Engineer: The target is coenzyme PQQ synthesis protein D (PqqD) from Victivallales, possibly a single domain of it: MKVNPEIILREEFDGSAFLFNPDDGQIFGLNPTAKFIWKSLARDETPEQILAGLAEHSASPLPPEAEKDLNDFLLQLQDKGYLSRN

The starting binder is a nanobody: QVQLQESGGGLVQPGGSLRLSCAASGFTLDDYLMSWVRQAPGEGREWVSYIFPRSDDTYYADSVKGRFTIARDNVKNTLYLLMDSLKSDDTAVYYCARLELPDNGRFFDGEFAVWGQGTQVTVSS

The two are predicted to dock like this:
């Protein structure tokens, strides 16, 4: 999986971010957890590594649905052209 | 409650200028990503410009870059689109819109769910 290099990450002071495609104006809002995931993907981390990183940086154990939620998010990014399969 | 109201459209000659206003009520403009979008006759809606929350960071569609300026007045809680060097291709209904982001939710795609009623801009000789 590779992040689309044309997508701009804009970080906000409240810990959120936007993913923005300047070619067509498509924009996608990220909460702080989603921002962490995007940055991990930009470092070529696997979903398994991302999940471990989320667990490490969380003050409490991850919820049981965390892996499913991560995979659903990755599919959304792929569907929007922000993330490739290859 | 949450409302957007555009104004300032009109008939203008090519090369002319207009300033559109978008008055916001029920929320603070500075807290949200705000957009201008236009719809020409027989066309879908086209993105024109974004202004990011709590900053002067702005982006423009290539078709308007260098001619249009988005601006925010936080005292008046009003968004502006300053349009210079207008062309016939700029003829459209112009809308302002607010990006909706999920509050403390899961990983969601934002959407523009709050829109004004639009203001007509017509560029003709």
């Amino acid at each position: 999986m590779k992040v689309n290099p044309e997508i701009i990450l804009r970080e906000e002071f409240d810990g959120s971010a936007f993913l923005f495609n300047p070619d067509d104006g498509q924009i996608f809002g990220l909460n702080p957890t989603a921002k962490f995931i995007w940055k991990s993907l930009a470092r070529d981390e696997t979903p398994e590594q991302i999940l471990a990183g989320l667990a490490e940086h969380s003050a409490s154990p991850l919820p049981p649905e965390a892996e499913k939620d991560l995979n659903d998010f990755l599919l959304q990014l792929q569907d929007k052209g922000y993330l490739s399969r290859n | 409650q949450v409302q957007l109201q555009e104004s300032g459209g009109g008939l203008v000659q090519p090369g002319g200028s207009l300033r559109l206003s978008c008055a916001a009520s029920g929320f603070t403009l500075d807290d949200y990503l705000m957009s201008w979008v236009r719809q020409a006759p027989g066309e879908g809606r086209e993105w024109v410009s974004y202004i990011f929350p709590r900053s002067d960071d702005t982006y423009y569609a290539d078709s308007v870059k260098g001619r249009f300026t988005i601006a925010r007045d936080n005292v008046k809680n009003t968004l502006y689109l300053l349009m210079d060097s207008l062309k016939s291709d700029d003829t459209a209904v112009y809308y302002c819109a607010r990006l909706e982001l999920p509050d403390n939710g899961r990983f969601f795609d934002g959407e523009f769910a709050v829109w004004g009623q639009g203001t007509q801009v017509t560029v003709s000789s």

How does it sit on the target?

Analyst: The structures and binding effects here all come from prediction, so they are plausible estimates rather than measurements. Numbering runs sequentially along each chain, with no antibody scheme.

The nanobody covers the target's strands, with Leu33, Tyr50, Phe52, Leu99 and Phe112 gathered around a hydrophobic patch of target Phe18, Phe20 and Ile27. In CDR2, Ser55 and Asp57 hold target Arg10. CDR3 reaches across to the helices, where its Phe107 settles against target Ile37 and Phe73, and its Asp109 pairs with target Lys80.

Engineer: How is predicted binding affected by Y59W?

Analyst: It isn't, really. In CDR2, Tyr59 rests on target Ile8 and Phe20, and tryptophan keeps both while reaching Pro22. Losses elsewhere, including the salt bridge to target Lys80, may offset that gain. The starting design remains the incumbent, our best so far.

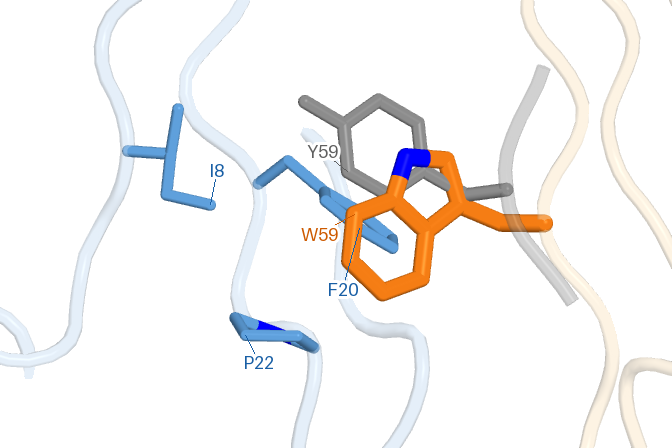
Y59W beside target Ile8, Phe20 and Pro22, with the old side chain gray, the new one orange and target residues blue. The close-ups each come from a single predicted structure, whose polar contacts are dashed; the text goes by what most predictions agree on, which may be fewer bonds.

Engineer: Is the R54K mutant predicted to bind more strongly?

Analyst: No, it appears comparable. Arg54 in CDR2 has no steady partner, while lysine leans on target Phe13. That contact seems to add little, and arginine stays.

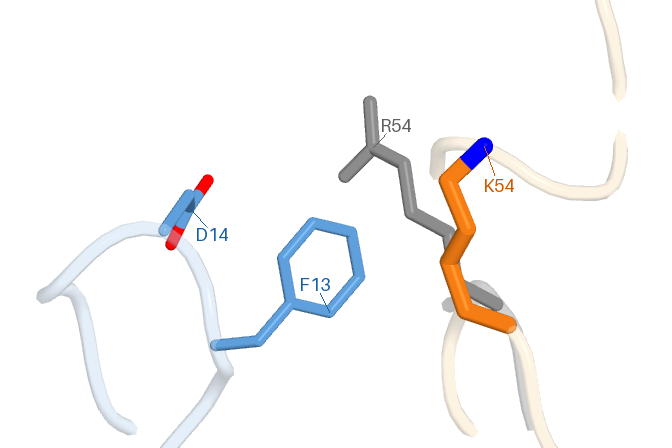
R54K with target Phe13 and Asp14.

Engineer: What is the expected affinity change for F112G?

Analyst: A decrease. Phe112 in CDR3 covers target Ile27, and with glycine the binder cannot be placed reliably. Losing hydrophobic cover and loosening the loop are plausible causes, but the new contacts are unknown.

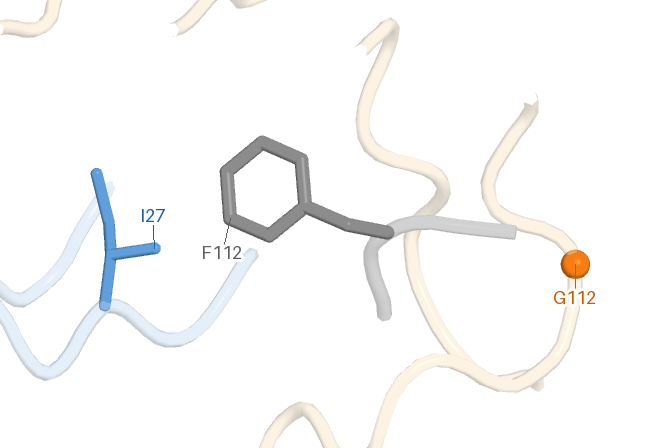
F112G, laid onto the earlier design's pose, with target Ile27.

Engineer: Does N104D/D109G retain less predicted affinity than the incumbent?

Analyst: No, it holds more, and becomes the incumbent. In CDR3, Asn104 has no lasting contact, whereas aspartate meets target Pro32 and hydrogen-bonds to Thr33, including its backbone. This is the start of a helix, where a negative side chain is often welcome. Meanwhile, binder Gly109 gives up aspartate's salt bridge to target Lys80 and only grazes the surface. The substitutions come together, so neither gets sole credit.

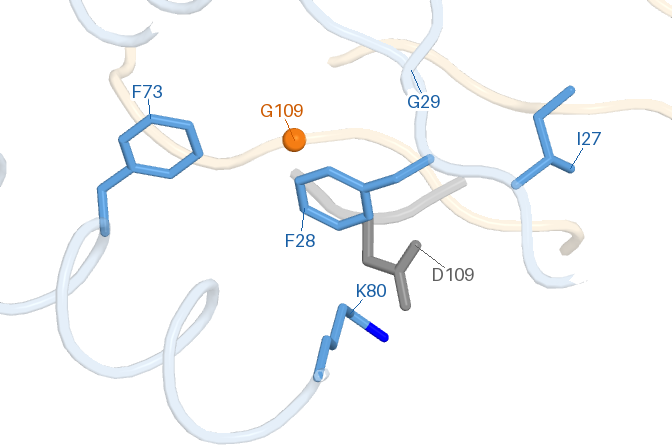
D109G with target Ile27, Phe28, Gly29, Phe73 and Lys80.

Engineer: How does F107L affect modelled binding?

Analyst: Hardly at all. Phe107 in CDR3 reaches among the target's helices to Ile37, Leu54, Leu70 and Phe73, among others. Leucine keeps only target Thr33 and Asp69. The contacts don't explain why that costs so little, and Phe107 stays.

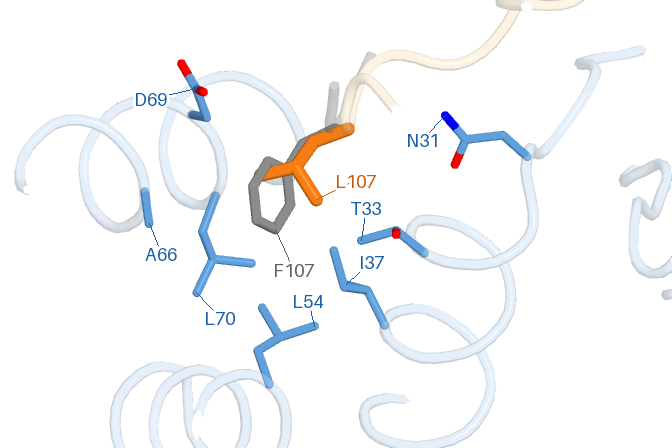
F107L with target Thr33, Ile37, Leu54, Asp69 and Leu70.

Engineer: Is the F52L mutant predicted to bind more tightly?

Analyst: No, it appears to bind far more weakly. Phe52 in CDR2 spans target Arg10, Phe18 and Ile27, and the mutant has no dependable bound arrangement. A flat ring probably fits between the arginine and the hydrophobic patch in a way that branched leucine cannot.

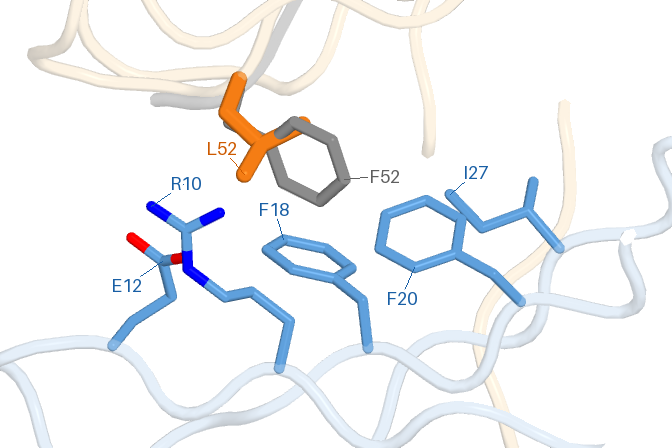
F52L with target Arg10, Glu12, Phe18, Phe20 and Ile27.

Engineer: What affinity change is expected for G109L?

Analyst: A large increase. Where glycine skims the surface, this CDR3 leucine nestles between target Phe28 on a strand and Phe73, Gln76, Leu77 and Lys80 on a helix. It seems to fill a largely nonpolar hollow with a side chain of suitable size, outweighing a lost salt bridge between binder Glu111 and target Lys80. This mutant is the new incumbent.

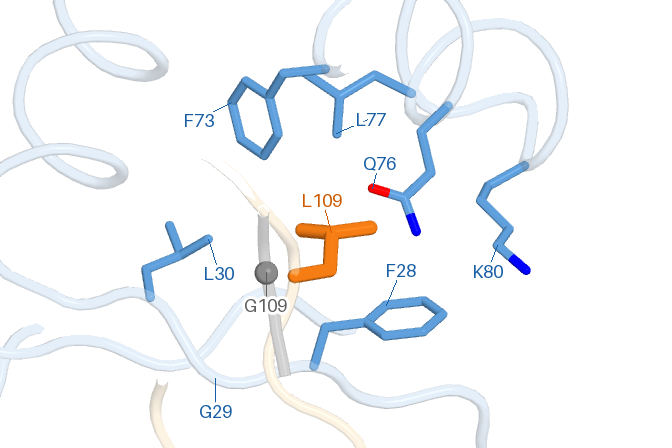
G109L with target Phe28, Phe73, Gln76, Leu77 and Lys80.

Engineer: Does D57E retain less computed affinity than that incumbent?

Analyst: No, it retains about the same. Either acid at this CDR2 position lies against target Arg10 and forms a salt bridge with it. The flexible arginine presumably accommodates the extra length. Asp57 stays.

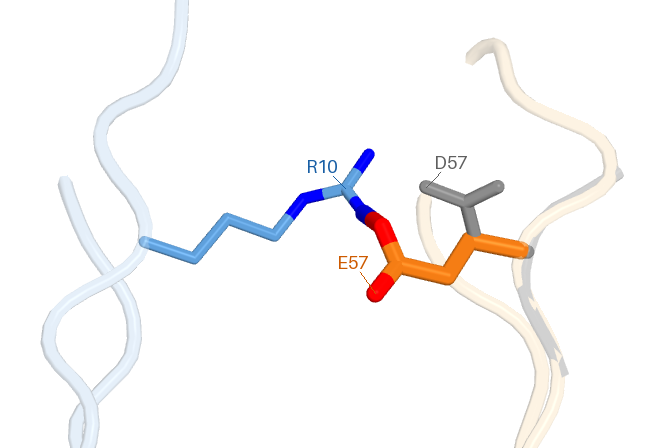
D57E with target Arg10.

Engineer: How is predicted binding affected by L109S?

Analyst: Negatively. Serine merely brushes target Phe28 and Gly29, giving up leucine's contacts with the helix. Nearby, binder Leu101 loses target Leu30, and binder Asp103 loses its backbone hydrogen bond to target Asn31. A small polar side chain probably leaves the hollow unfilled and the loop less supported.

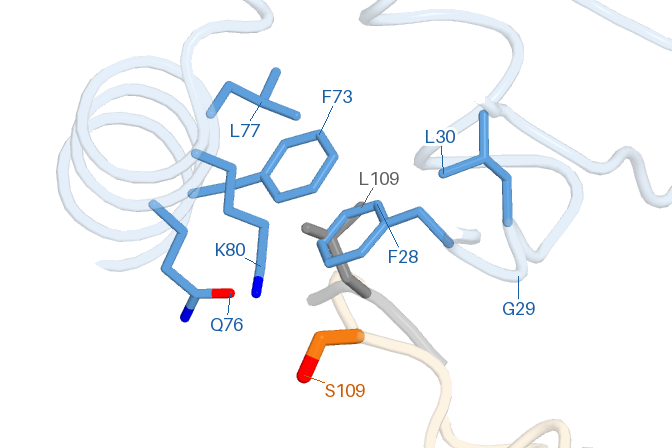
L109S with target Phe28, Gly29, Phe73, Gln76, Leu77 and Lys80.

Engineer: Is the G110D mutant predicted to bind more strongly?

Analyst: No, it appears much weaker. Gly110 in CDR3 makes a backbone-to-backbone hydrogen bond with target Gly29. Aspartate loses that bond and scarcely reaches the strand, while binder Phe112 comes off target Ile27. Such a close approach of backbones likely leaves little room for a side chain.

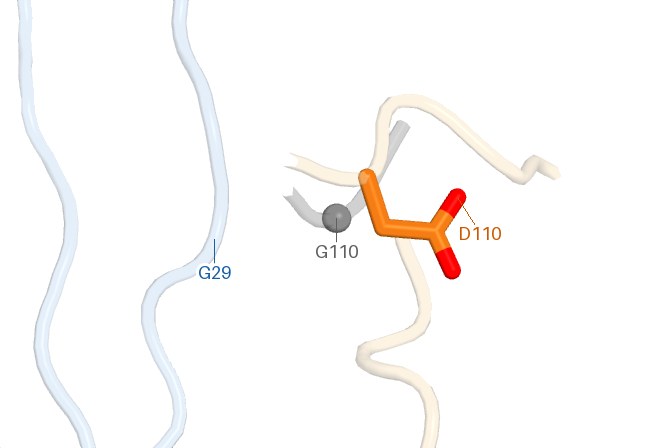
G110D with target Gly29.

Engineer: What is the expected affinity change for D103R?

Analyst: An increase, so Arg103 is carried forward. Both residues at this CDR3 position bond to target Asn31 through their backbone. Elsewhere the packing shifts: binder Tyr50 gains target Phe20 as binder Phe52 loses it, and binder Leu99 gains target Phe28. Arginine itself finds no new partner, so the contacts offer no direct explanation.

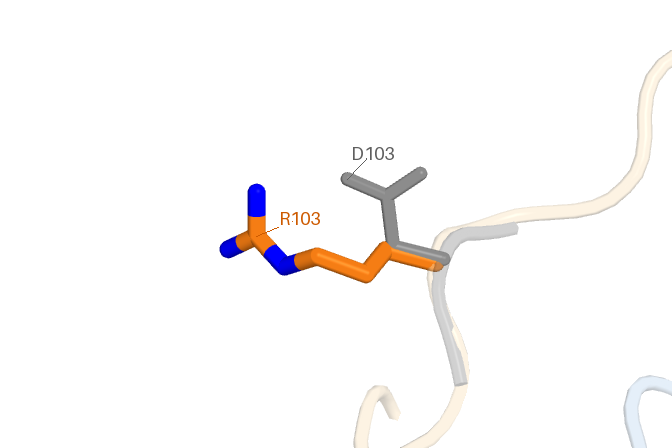
D103R, with no target residue close enough to be drawn.

Engineer: Is Y50A/R106Y expected to retain less affinity than the incumbent?

Analyst: Yes, far less. Tyr50 in CDR2 covers target Phe20 and Ile27 and hydrogen-bonds to the backbone of Gly25, while alanine keeps only a faint touch on Ile27. In CDR3, Tyr106 preserves the backbone bond to target Asn31 and adds packing against Leu62 and Pro63. Losing the binder's Tyr50 looks the likelier cause, but neither substitution is seen alone.

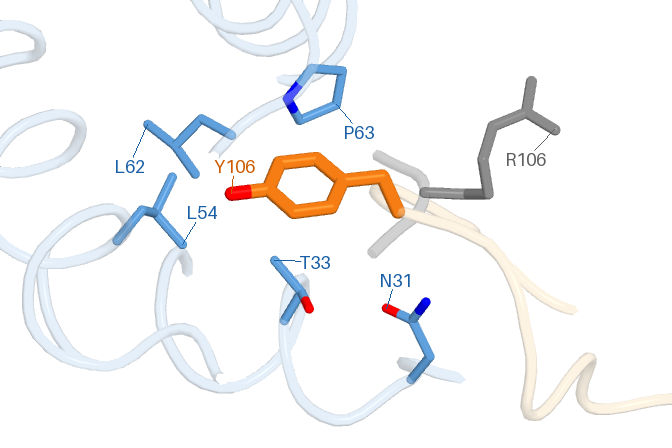
R106Y with target Asn31, Thr33, Leu54, Leu62 and Pro63.

Engineer: How is modelled binding affected by D104K/E111I?

Analyst: Negatively. Both sit in CDR3. Lys104 loses aspartate's hold on target Pro32 and Thr33, and binder Gly105 also loses its bond to that threonine. Ile111 lies on target Phe28, just as glutamate does. Lysine may be a poor match for the start of the helix, though a cost from E111I cannot be excluded.

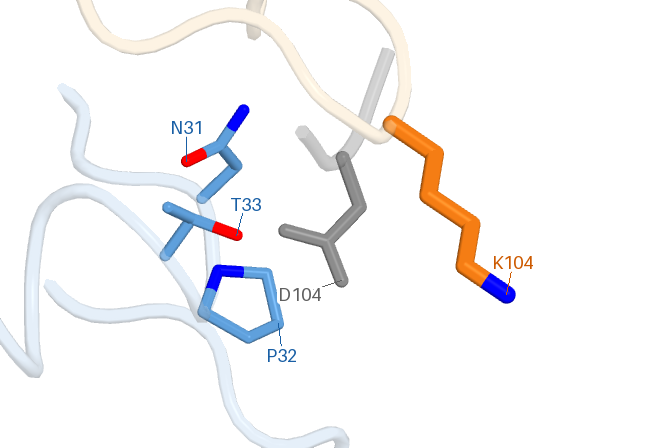
D104K with target Asn31, Pro32 and Thr33.

Engineer: Is the L33Y mutant predicted to bind more tightly?

Analyst: No, it appears to bind far more weakly. Tyrosine at this CDR1 position touches target Phe18 and Ile27, as leucine does. However, the binder's Phe52, Ser55 and Leu99 lose target Ile27, Arg10 and Phe28, respectively. The larger ring may be pushing its neighbours out of place.

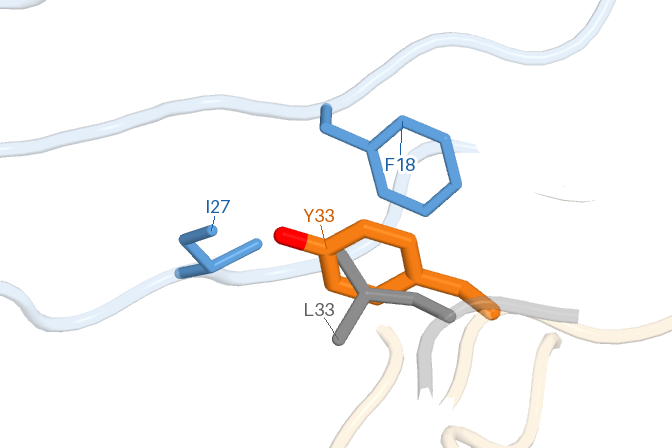
L33Y with target Phe18 and Ile27.

Engineer: What change in affinity is expected for G110Q?

Analyst: A decrease. Glutamine keeps the backbone bond to target Gly29 and also presses against that residue, but binder Leu101 loses target Leu30, and binder Pro102 loses its backbone bond to target Asn31. As with aspartate, a side chain here seems to disturb the loop's fit. The surviving bond may explain the milder penalty.

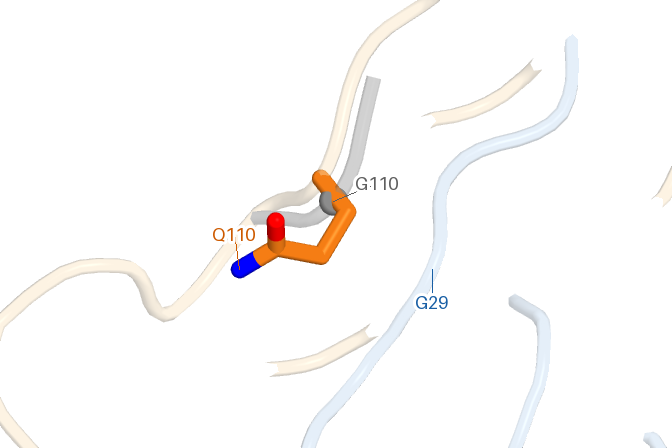
G110Q with target Gly29.

Engineer: Does L99N retain less predicted affinity than the incumbent?

Analyst: Yes, much less. Leu99 in CDR3 lies across target Phe18, Phe28 and Gly29, and the mutant yields no trustworthy placement. Asparagine is similar in size, so the likely problem is burying a polar amide against aromatic rings.

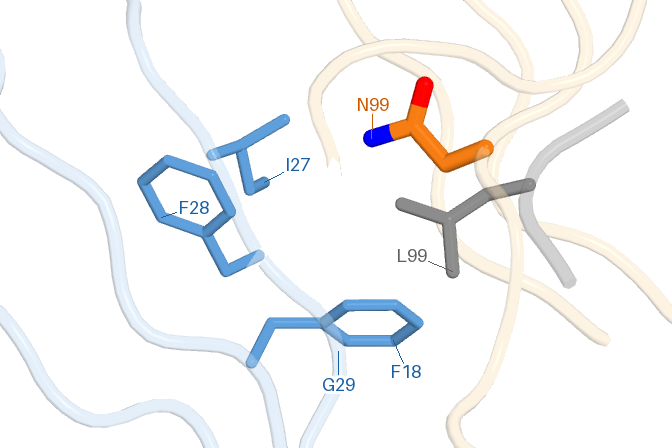
L99N with target Phe18, Ile27, Phe28 and Gly29.

Engineer: How does L109F affect computed binding?

Analyst: It weakens it. Phenylalanine keeps all of leucine's partners and adds target Leu30. Yet binder Leu101 loses that same residue, and binder Tyr50 loses its hydrogen bond to target Gly25. The ring may overfill the hollow and shift the binder, so extra local contact need not mean a better fit.

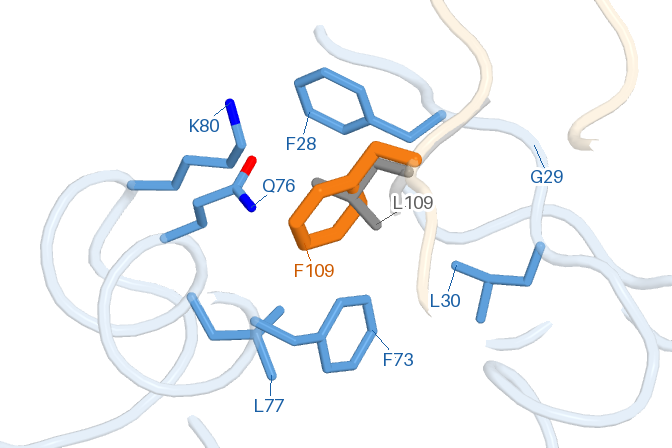
L109F with target Phe28, Leu30, Phe73, Gln76, Leu77 and Lys80.

Engineer: Is the G105S mutant predicted to bind more strongly?

Analyst: No, it appears weaker. The backbone of Gly105 in CDR3 hydrogen-bonds to target Thr33, while serine makes only glancing contact. Neighbouring binder Asp104 also loses its grip on target Pro32 and Thr33. Glycine probably permits a turn that positions both binder residues.

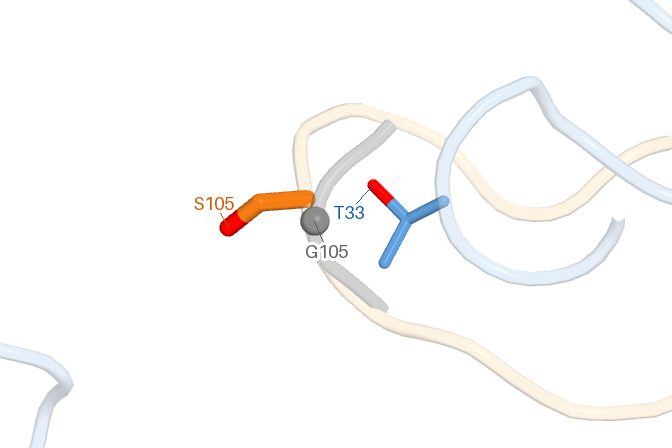
G105S with target Thr33.

Engineer: Which design comes out best overall?

Analyst: The one carrying D103R/N104D/D109L, which is predicted to bind far better than the start, with a confidently modelled interface: QVQLQESGGGLVQPGGSLRLSCAASGFTLDDYLMSWVRQAPGEGREWVSYIFPRSDDTYYADSVKGRFTIARDNVKNTLYLLMDSLKSDDTAVYYCARLELPRDGRFFLGEFAVWGQGTQVTVSS

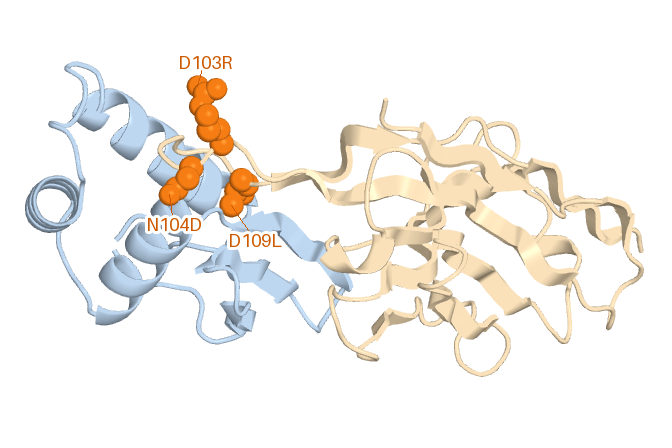
The whole final complex, with the target pale blue, the binder pale orange and the side chains of D103R/N104D/D109L as orange spheres.

Engineer: So what does this target want from a binder?

Analyst: The predictions favor closely fitted hydrophobic cover over the target's strands around Phe18, Ile27 and Phe28. On the binder, that means leucines at 33 and 99, aromatic rings at 52 and 112, and probably tyrosine at 50. Binder position 109 does best with a medium-sized nonpolar side chain between strand and helix, with leucine ahead of glycine, serine and phenylalanine.

They also favor a CDR3 backbone that lies close along target Gly29 to Thr33, with glycines at binder positions 105 and 110 and probably aspartate at 104. Arginine is preferred to aspartate at 103, for unclear reasons. There is more latitude at binder positions 54, 57, 59 and 107, where conservative substitutions change little.

The things to avoid are polar or undersized residues in the hydrophobic core of the interface, extra bulk where leucine already fits, and side chains on those close-lying glycines.